The starting design is an antibody Fv that lies across a helical, glutamate-rich face of its target, a DUF2383 domain-containing protein from Chromatiaceae. Nothing here is measured: structures and binding effects are both computational predictions.

Target sequence: MTGMSDSDYRYILNELESLLEETAETLERFHETGMDEILRDDYQKLLEIQAKALREHERYLNALRQEPNRRH

Starting design: VH: QVQLVQSGAEVKKPGSSVKVSCKASGGTFILHDYSWVRQAPGQGLEYLGYIRTLRGKTNYNEKFKGRVTITADKSTSTAYMELSSLRSEDTAVYYCARDPDRRLPFDEDEMVWGQGTMVTVSS VL: DVVMTQSPLSLPVTLGQPASISCRSSQSVLKSENFTLLNWFQQRPGQSPRRLIYKASNRASGVPDRFSGSGSGTDFTLKISRVEAEDVGVYYCMQTLQTPYTFGQGTKLEIK

Binder residues carry the prefix H: (heavy chain) or L: (light chain), and unprefixed residues belong to the target. Numbering is sequential along each chain.

In CDR-H1, H:Ile30 and H:Leu31 rest on target Leu54. CDR-H2 covers Glu17, Leu20 and Glu21, while framework residues H:Lys74 and H:Ser75 reach Glu17 and Arg65, respectively. CDR-H3 runs along Ala24, Glu28 and His31, and CDR-L1 gathers around Glu32.

## Candidate 1

With H:Arg55→Glu and H:Arg103→Asn, computed binding goes down relative to the parent sequence, the best design so far. In the parent, H:Arg55 forms a salt bridge with Glu21, and H:Arg103 lies against Ala24 and Glu28. The candidate has no reliable placement, plausibly because it sheds positive charge and adds a carboxylate opposite an acidic surface.

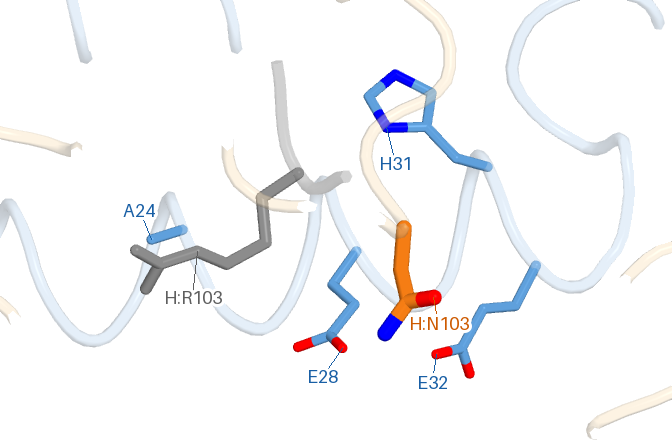
H:Arg103→Asn is overlaid on the parent pose near Ala24, Glu28, His31 and Glu32, with the old side chain gray, the new one orange and target residues blue. Only one of the repeated predictions is pictured each time, with dashes for its possible hydrogen bonds; the description keeps to bonds found in a majority of the models.

## Candidate 2

The pair H:Ile30→Asn and H:Arg103→Gly is disfavored by the calculation. A polar amide replaces the hydrocarbon touching target Leu54 and His57, and glycine leaves no side chain to cover Ala24 and Glu28. Either loss could matter, but the new geometry is uncertain.

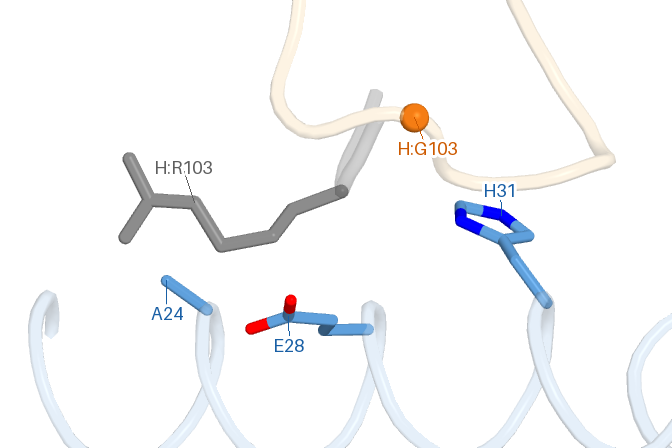
H:Arg103→Gly is shown in the parent pose beside Ala24, Glu28 and His31.

## Candidate 3

H:Lys57→Thr and L:Thr96→Ser leave predicted binding essentially unchanged. Neither position makes a lasting contact before or after substitution, which may explain the tolerance, although the binder shifts on the target. The parent sequence is retained.

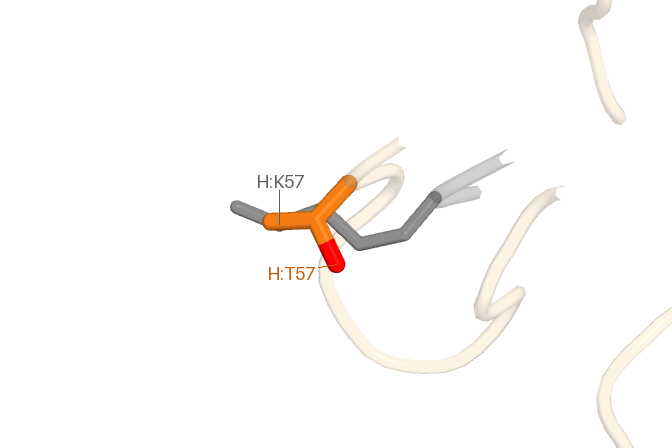
H:Lys57→Thr has no target residue near enough to draw.

## Candidate 4

After H:Thr28→Asn and L:Lys31→Arg, computed binding stays about level. Heavy position 28 has no consistent partner in either form. Arginine keeps the positive charge and preserves the packing and salt bridge at Glu32. Elsewhere H:Arg102 settles against Glu28, without evident benefit.

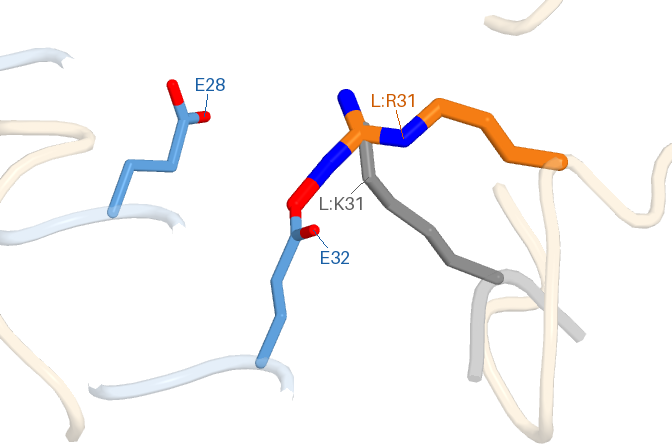
L:Lys31→Arg appears with Glu28 and Glu32.

## Candidate 5

Combining H:Ile30→Phe with H:Met111→Glu is expected to reduce affinity. The aromatic ring may fit poorly where isoleucine meets target Leu54 and His57. H:Met111 has no stable target contact, but a charge there could disturb CDR-H3. No dependable pose emerges to distinguish these explanations.

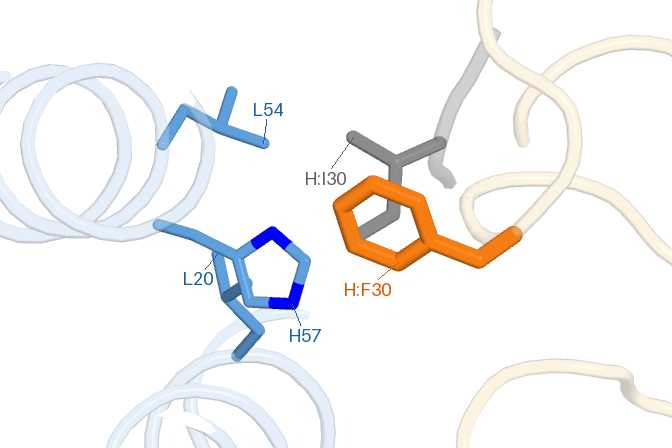
H:Ile30→Phe is drawn with target Leu20, Leu54 and His57.

## Candidate 6

With H:Ile30→Thr and L:Phe35→Val, computed binding goes down sharply. The original side chains lean on separate patches, isoleucine on target Leu54 and His57, phenylalanine on Glu32. Shrinking both may loosen both patches at once, although the resulting arrangement is unresolved.

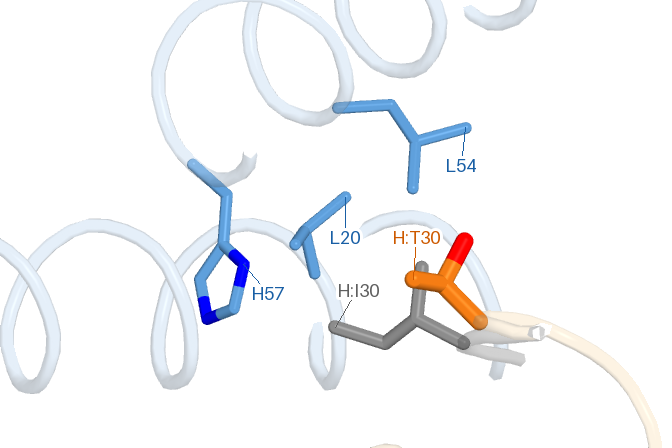
H:Ile30→Thr is superimposed on the parent pose near target Leu20, Leu54 and His57.

## Candidate 7

H:Pro105→Gly and L:Thr36→Val have little effect on predicted binding. Glycine gives up proline's contact with His31, and light position 36 engages the target in neither form. The binder adopts a different pose, so the result says little about proline's value in the original one.

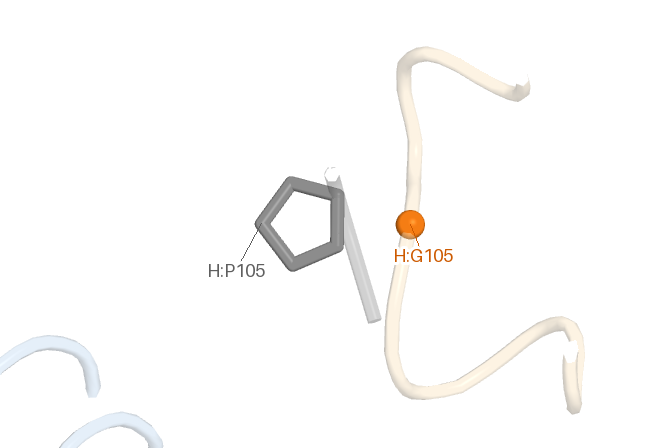
H:Pro105→Gly is shown with the parent aligned to the new pose and no target residue within drawing distance.

## Candidate 8

When H:Arg55→Tyr accompanies H:Arg103→Lys, predicted binding is reduced. Tyrosine cannot replace the salt bridge to Glu21. Lysine retains charge near Glu28 but lacks arginine's broad, flat guanidinium group. With both changed and the pose in doubt, their effects cannot be separated.

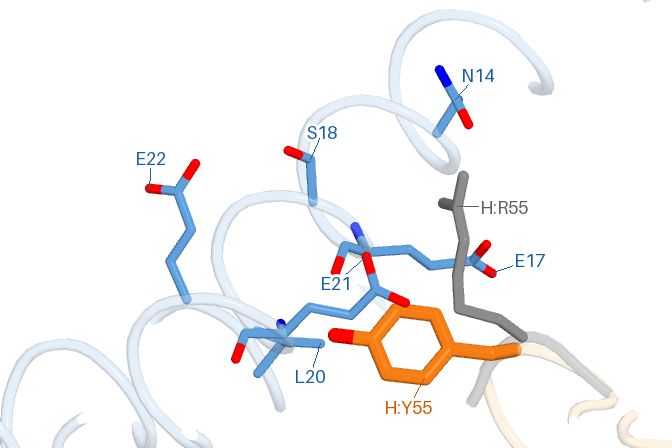
H:Arg55→Tyr is placed in the parent pose, with neighbors including Glu17, Leu20 and Glu21.

## Candidate 9

H:Arg103→Ile with L:Ser32→Asn lowers computed binding. Isoleucine offers hydrocarbon to Ala24 but no charge to complement Glu28, and asparagine may not reproduce serine's hydrogen bond to the Glu32 backbone. These remain inferences, since the candidate finds no well-defined position.

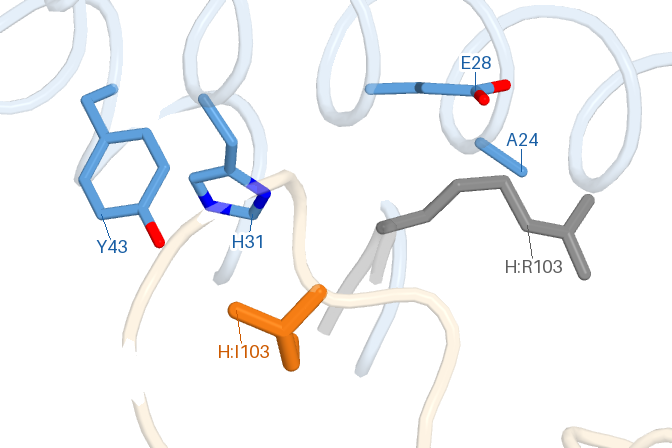
H:Arg103→Ile is overlaid on the parent pose beside Ala24, Glu28, His31 and Tyr43.

## Candidate 10

The substitutions H:Arg55→Thr and L:Lys31→Thr are expected to reduce affinity. The parent residues form salt bridges with Glu21 and Glu32, respectively, which short, neutral threonine cannot do. That loss may also explain why the binder cannot be placed reliably.

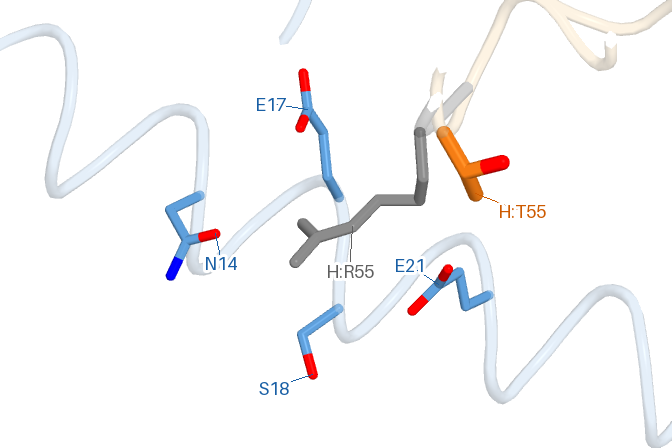
H:Arg55→Thr is set in the parent pose near Asn14, Glu17, Ser18 and Glu21.

## Candidate 11

Together, H:Arg102→Tyr and L:Ser32→Asn are disfavored by the calculation. Tyrosine removes a charge paired with Glu28, and the hydrogen bond to the Glu32 backbone is again at risk. The pose is uncertain, and the asparagine shared with candidate 9 could contribute to both results.

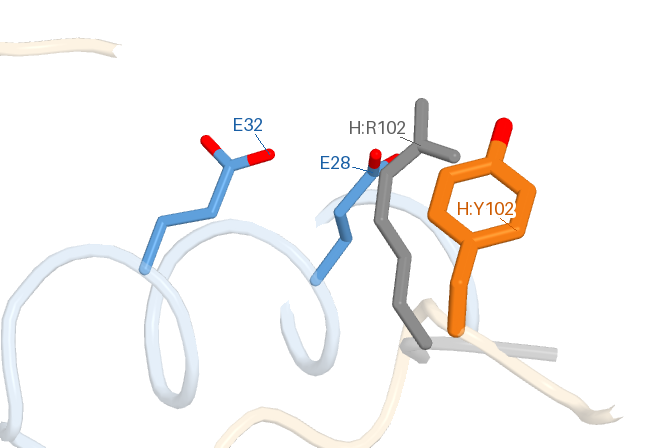
H:Arg102→Tyr appears in the parent pose with Glu28 and Glu32.

## Candidate 12

With H:Leu104→Ser and L:Lys31→Arg, predicted binding is nearly unchanged. Leucine only grazes His31 and Gln50, so there is probably little packing to lose, and serine still brushes His31. Arginine again maintains the salt bridge to Glu32.

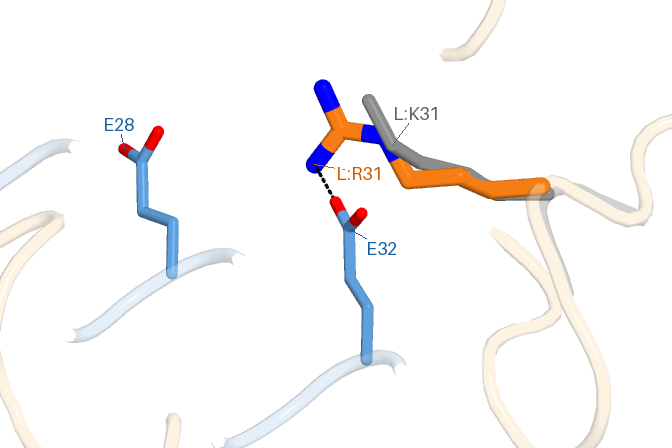
L:Lys31→Arg is drawn beside Glu28 and Glu32.

## Candidate 13

H:Ile30→Ser and H:Leu54→Asn leave computed binding about the same, but in a different pose. Serine abandons target Leu54 and His57 to hydrogen-bond with Asp42. Asparagine exchanges packing on Glu17, Leu20 and Glu21 for hydrogen bonds with Glu22 and Arg29. The new polar contacts apparently offset the lost packing, and the starting design remains the parent sequence.

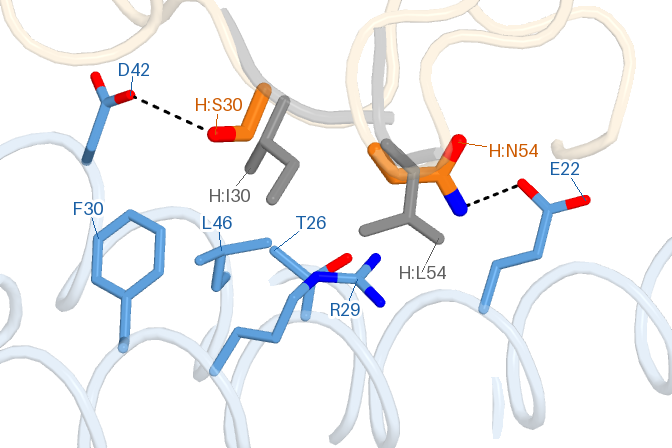
H:Leu54→Asn and H:Ile30→Ser are shown with the parent aligned to the new pose, near residues including Glu22, Arg29 and Asp42.

## Candidate 14

With H:Arg55→His and L:Ser32→Arg, computed binding goes down. Histidine, shorter and mostly neutral, is probably a poor partner for Glu21, while arginine may crowd the spot where serine meets the Glu32 backbone. No trustworthy pose is available to confirm either reading.

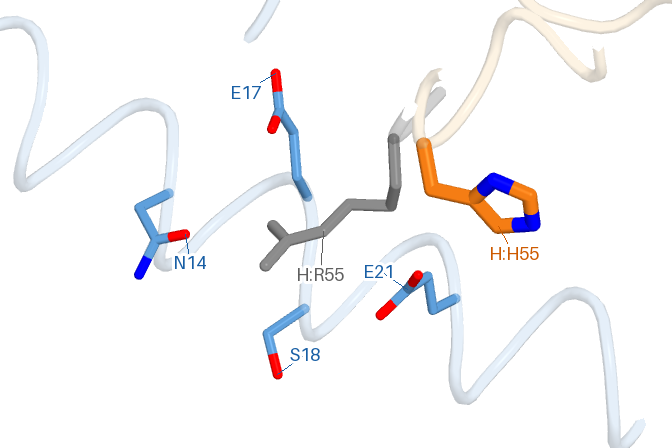
H:Arg55→His is superimposed on the parent pose near Asn14, Glu17, Ser18 and Glu21.

## Candidate 15

With H:Leu104→Ile and L:Asn34→Arg, predicted binding is improved. Isoleucine, like leucine, only skims His31. Arginine lies against Glu32 where asparagine had no regular partner, while L:Phe35 loses its own Glu32 contact. Added reach and positive charge plausibly help, although neither substitution is tested alone. Both enter the parent sequence.

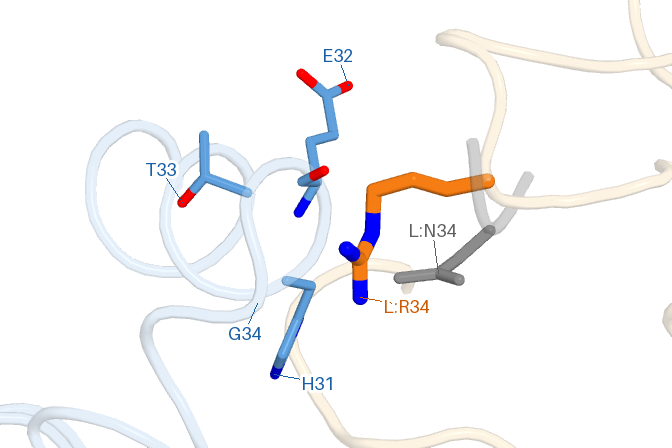
L:Asn34→Arg appears with target His31, Glu32, Thr33 and Gly34.

## Candidate 16

Combining H:Asp99→Ser with H:Pro105→Val is expected to enhance affinity greatly. The substituted residues' contacts do not explain this: heavy position 99 has no steady partner, and valine touches His31 less than proline does.

The gains lie elsewhere. H:Arg103 forms a salt bridge with Glu21, H:Arg55 presses against the same glutamate, and H:Ile104 settles onto Ala24. Meanwhile H:Arg102 loses its bridge to Glu28, and H:Arg103 its contact with Leu27. Removing a negative charge and proline's backbone constraint may let CDR-H3 seat better. This candidate becomes the parent sequence.

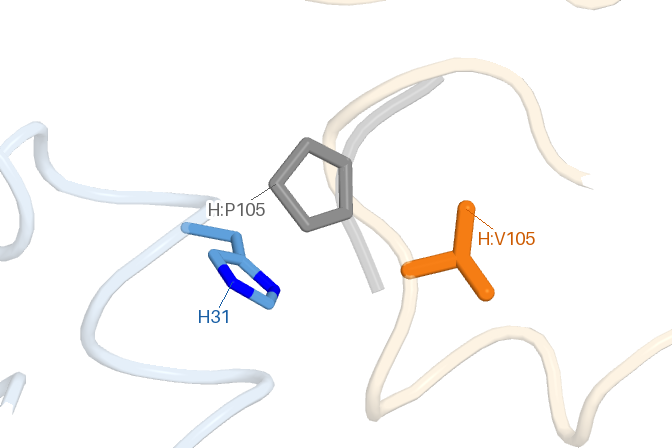
H:Pro105→Val is shown beside His31, with the parent aligned to the new pose.

## Candidate 17

After H:Phe106→Ile and L:Leu37→Tyr, computed binding goes up. Phenylalanine rests on His31 and Tyr43, whereas isoleucine rests on His31 and Asp36. The smaller, branched side chain may fit better, or the tyrosine, which like leucine has no lasting target contact, may support the loops indirectly. Both substitutions are kept.

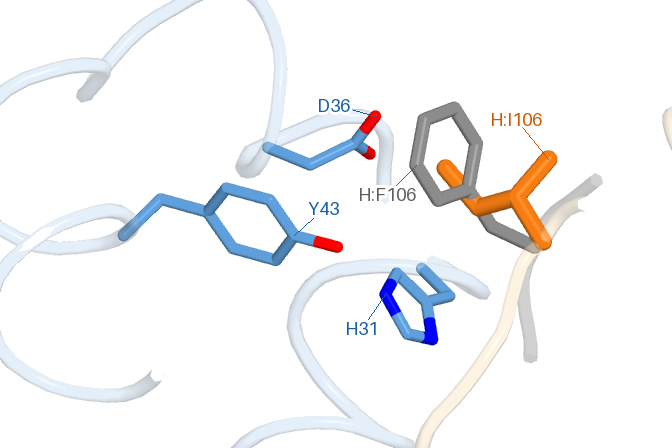
H:Phe106→Ile is drawn with His31, Asp36 and Tyr43.

## The final design and the target's preferences

Candidate 17 is the best design overall, with a confidently modelled interface and predicted binding far above that of the start. It carries H:Asp99→Ser, H:Leu104→Ile, H:Pro105→Val, H:Phe106→Ile, L:Asn34→Arg and L:Leu37→Tyr.

Final sequence: VH: QVQLVQSGAEVKKPGSSVKVSCKASGGTFILHDYSWVRQAPGQGLEYLGYIRTLRGKTNYNEKFKGRVTITADKSTSTAYMELSSLRSEDTAVYYCARSPDRRIVIDEDEMVWGQGTMVTVSS VL: DVVMTQSPLSLPVTLGQPASISCRSSQSVLKSERFTYLNWFQQRPGQSPRRLIYKASNRASGVPDRFSGSGSGTDFTLKISRVEAEDVGVYYCMQTLQTPYTFGQGTKLEIK

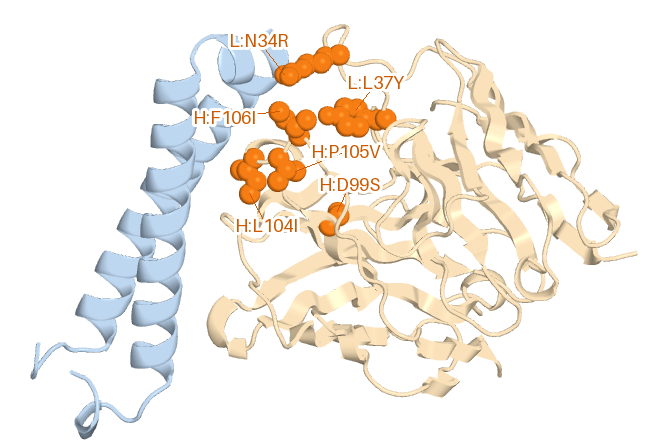
The final complex shows the target in pale blue, the binder in pale orange and the substituted side chains as orange spheres.

The predictions favor long, positively charged side chains opposite the target's carboxylates. H:Lys74 pairs with Glu17, H:Arg103 with Glu21, L:Lys31 with Glu32, and L:Arg34 with Asp36 and Glu37, while H:Arg55 lies against Glu21. Either lysine or arginine appears to serve at light position 31.

They also favor aliphatic packing along the helices: H:Ile30 and H:Leu31 on target Leu54, H:Leu54 on Leu20, H:Ile104 on Ala24, Leu27 and Gln50, and H:Ile106 on His31. Within CDR-H3, the combination of H:Ser99 and H:Val105 is preferred, probably for its effect on neighboring residues.

Since substitutions come in pairs, the cautions are provisional. The predictions argue against replacing H:Arg55 or H:Arg103, removing the charge of L:Lys31, or enlarging L:Ser32. To preserve this pose, they also argue against changing H:Ile30, especially while shrinking L:Phe35.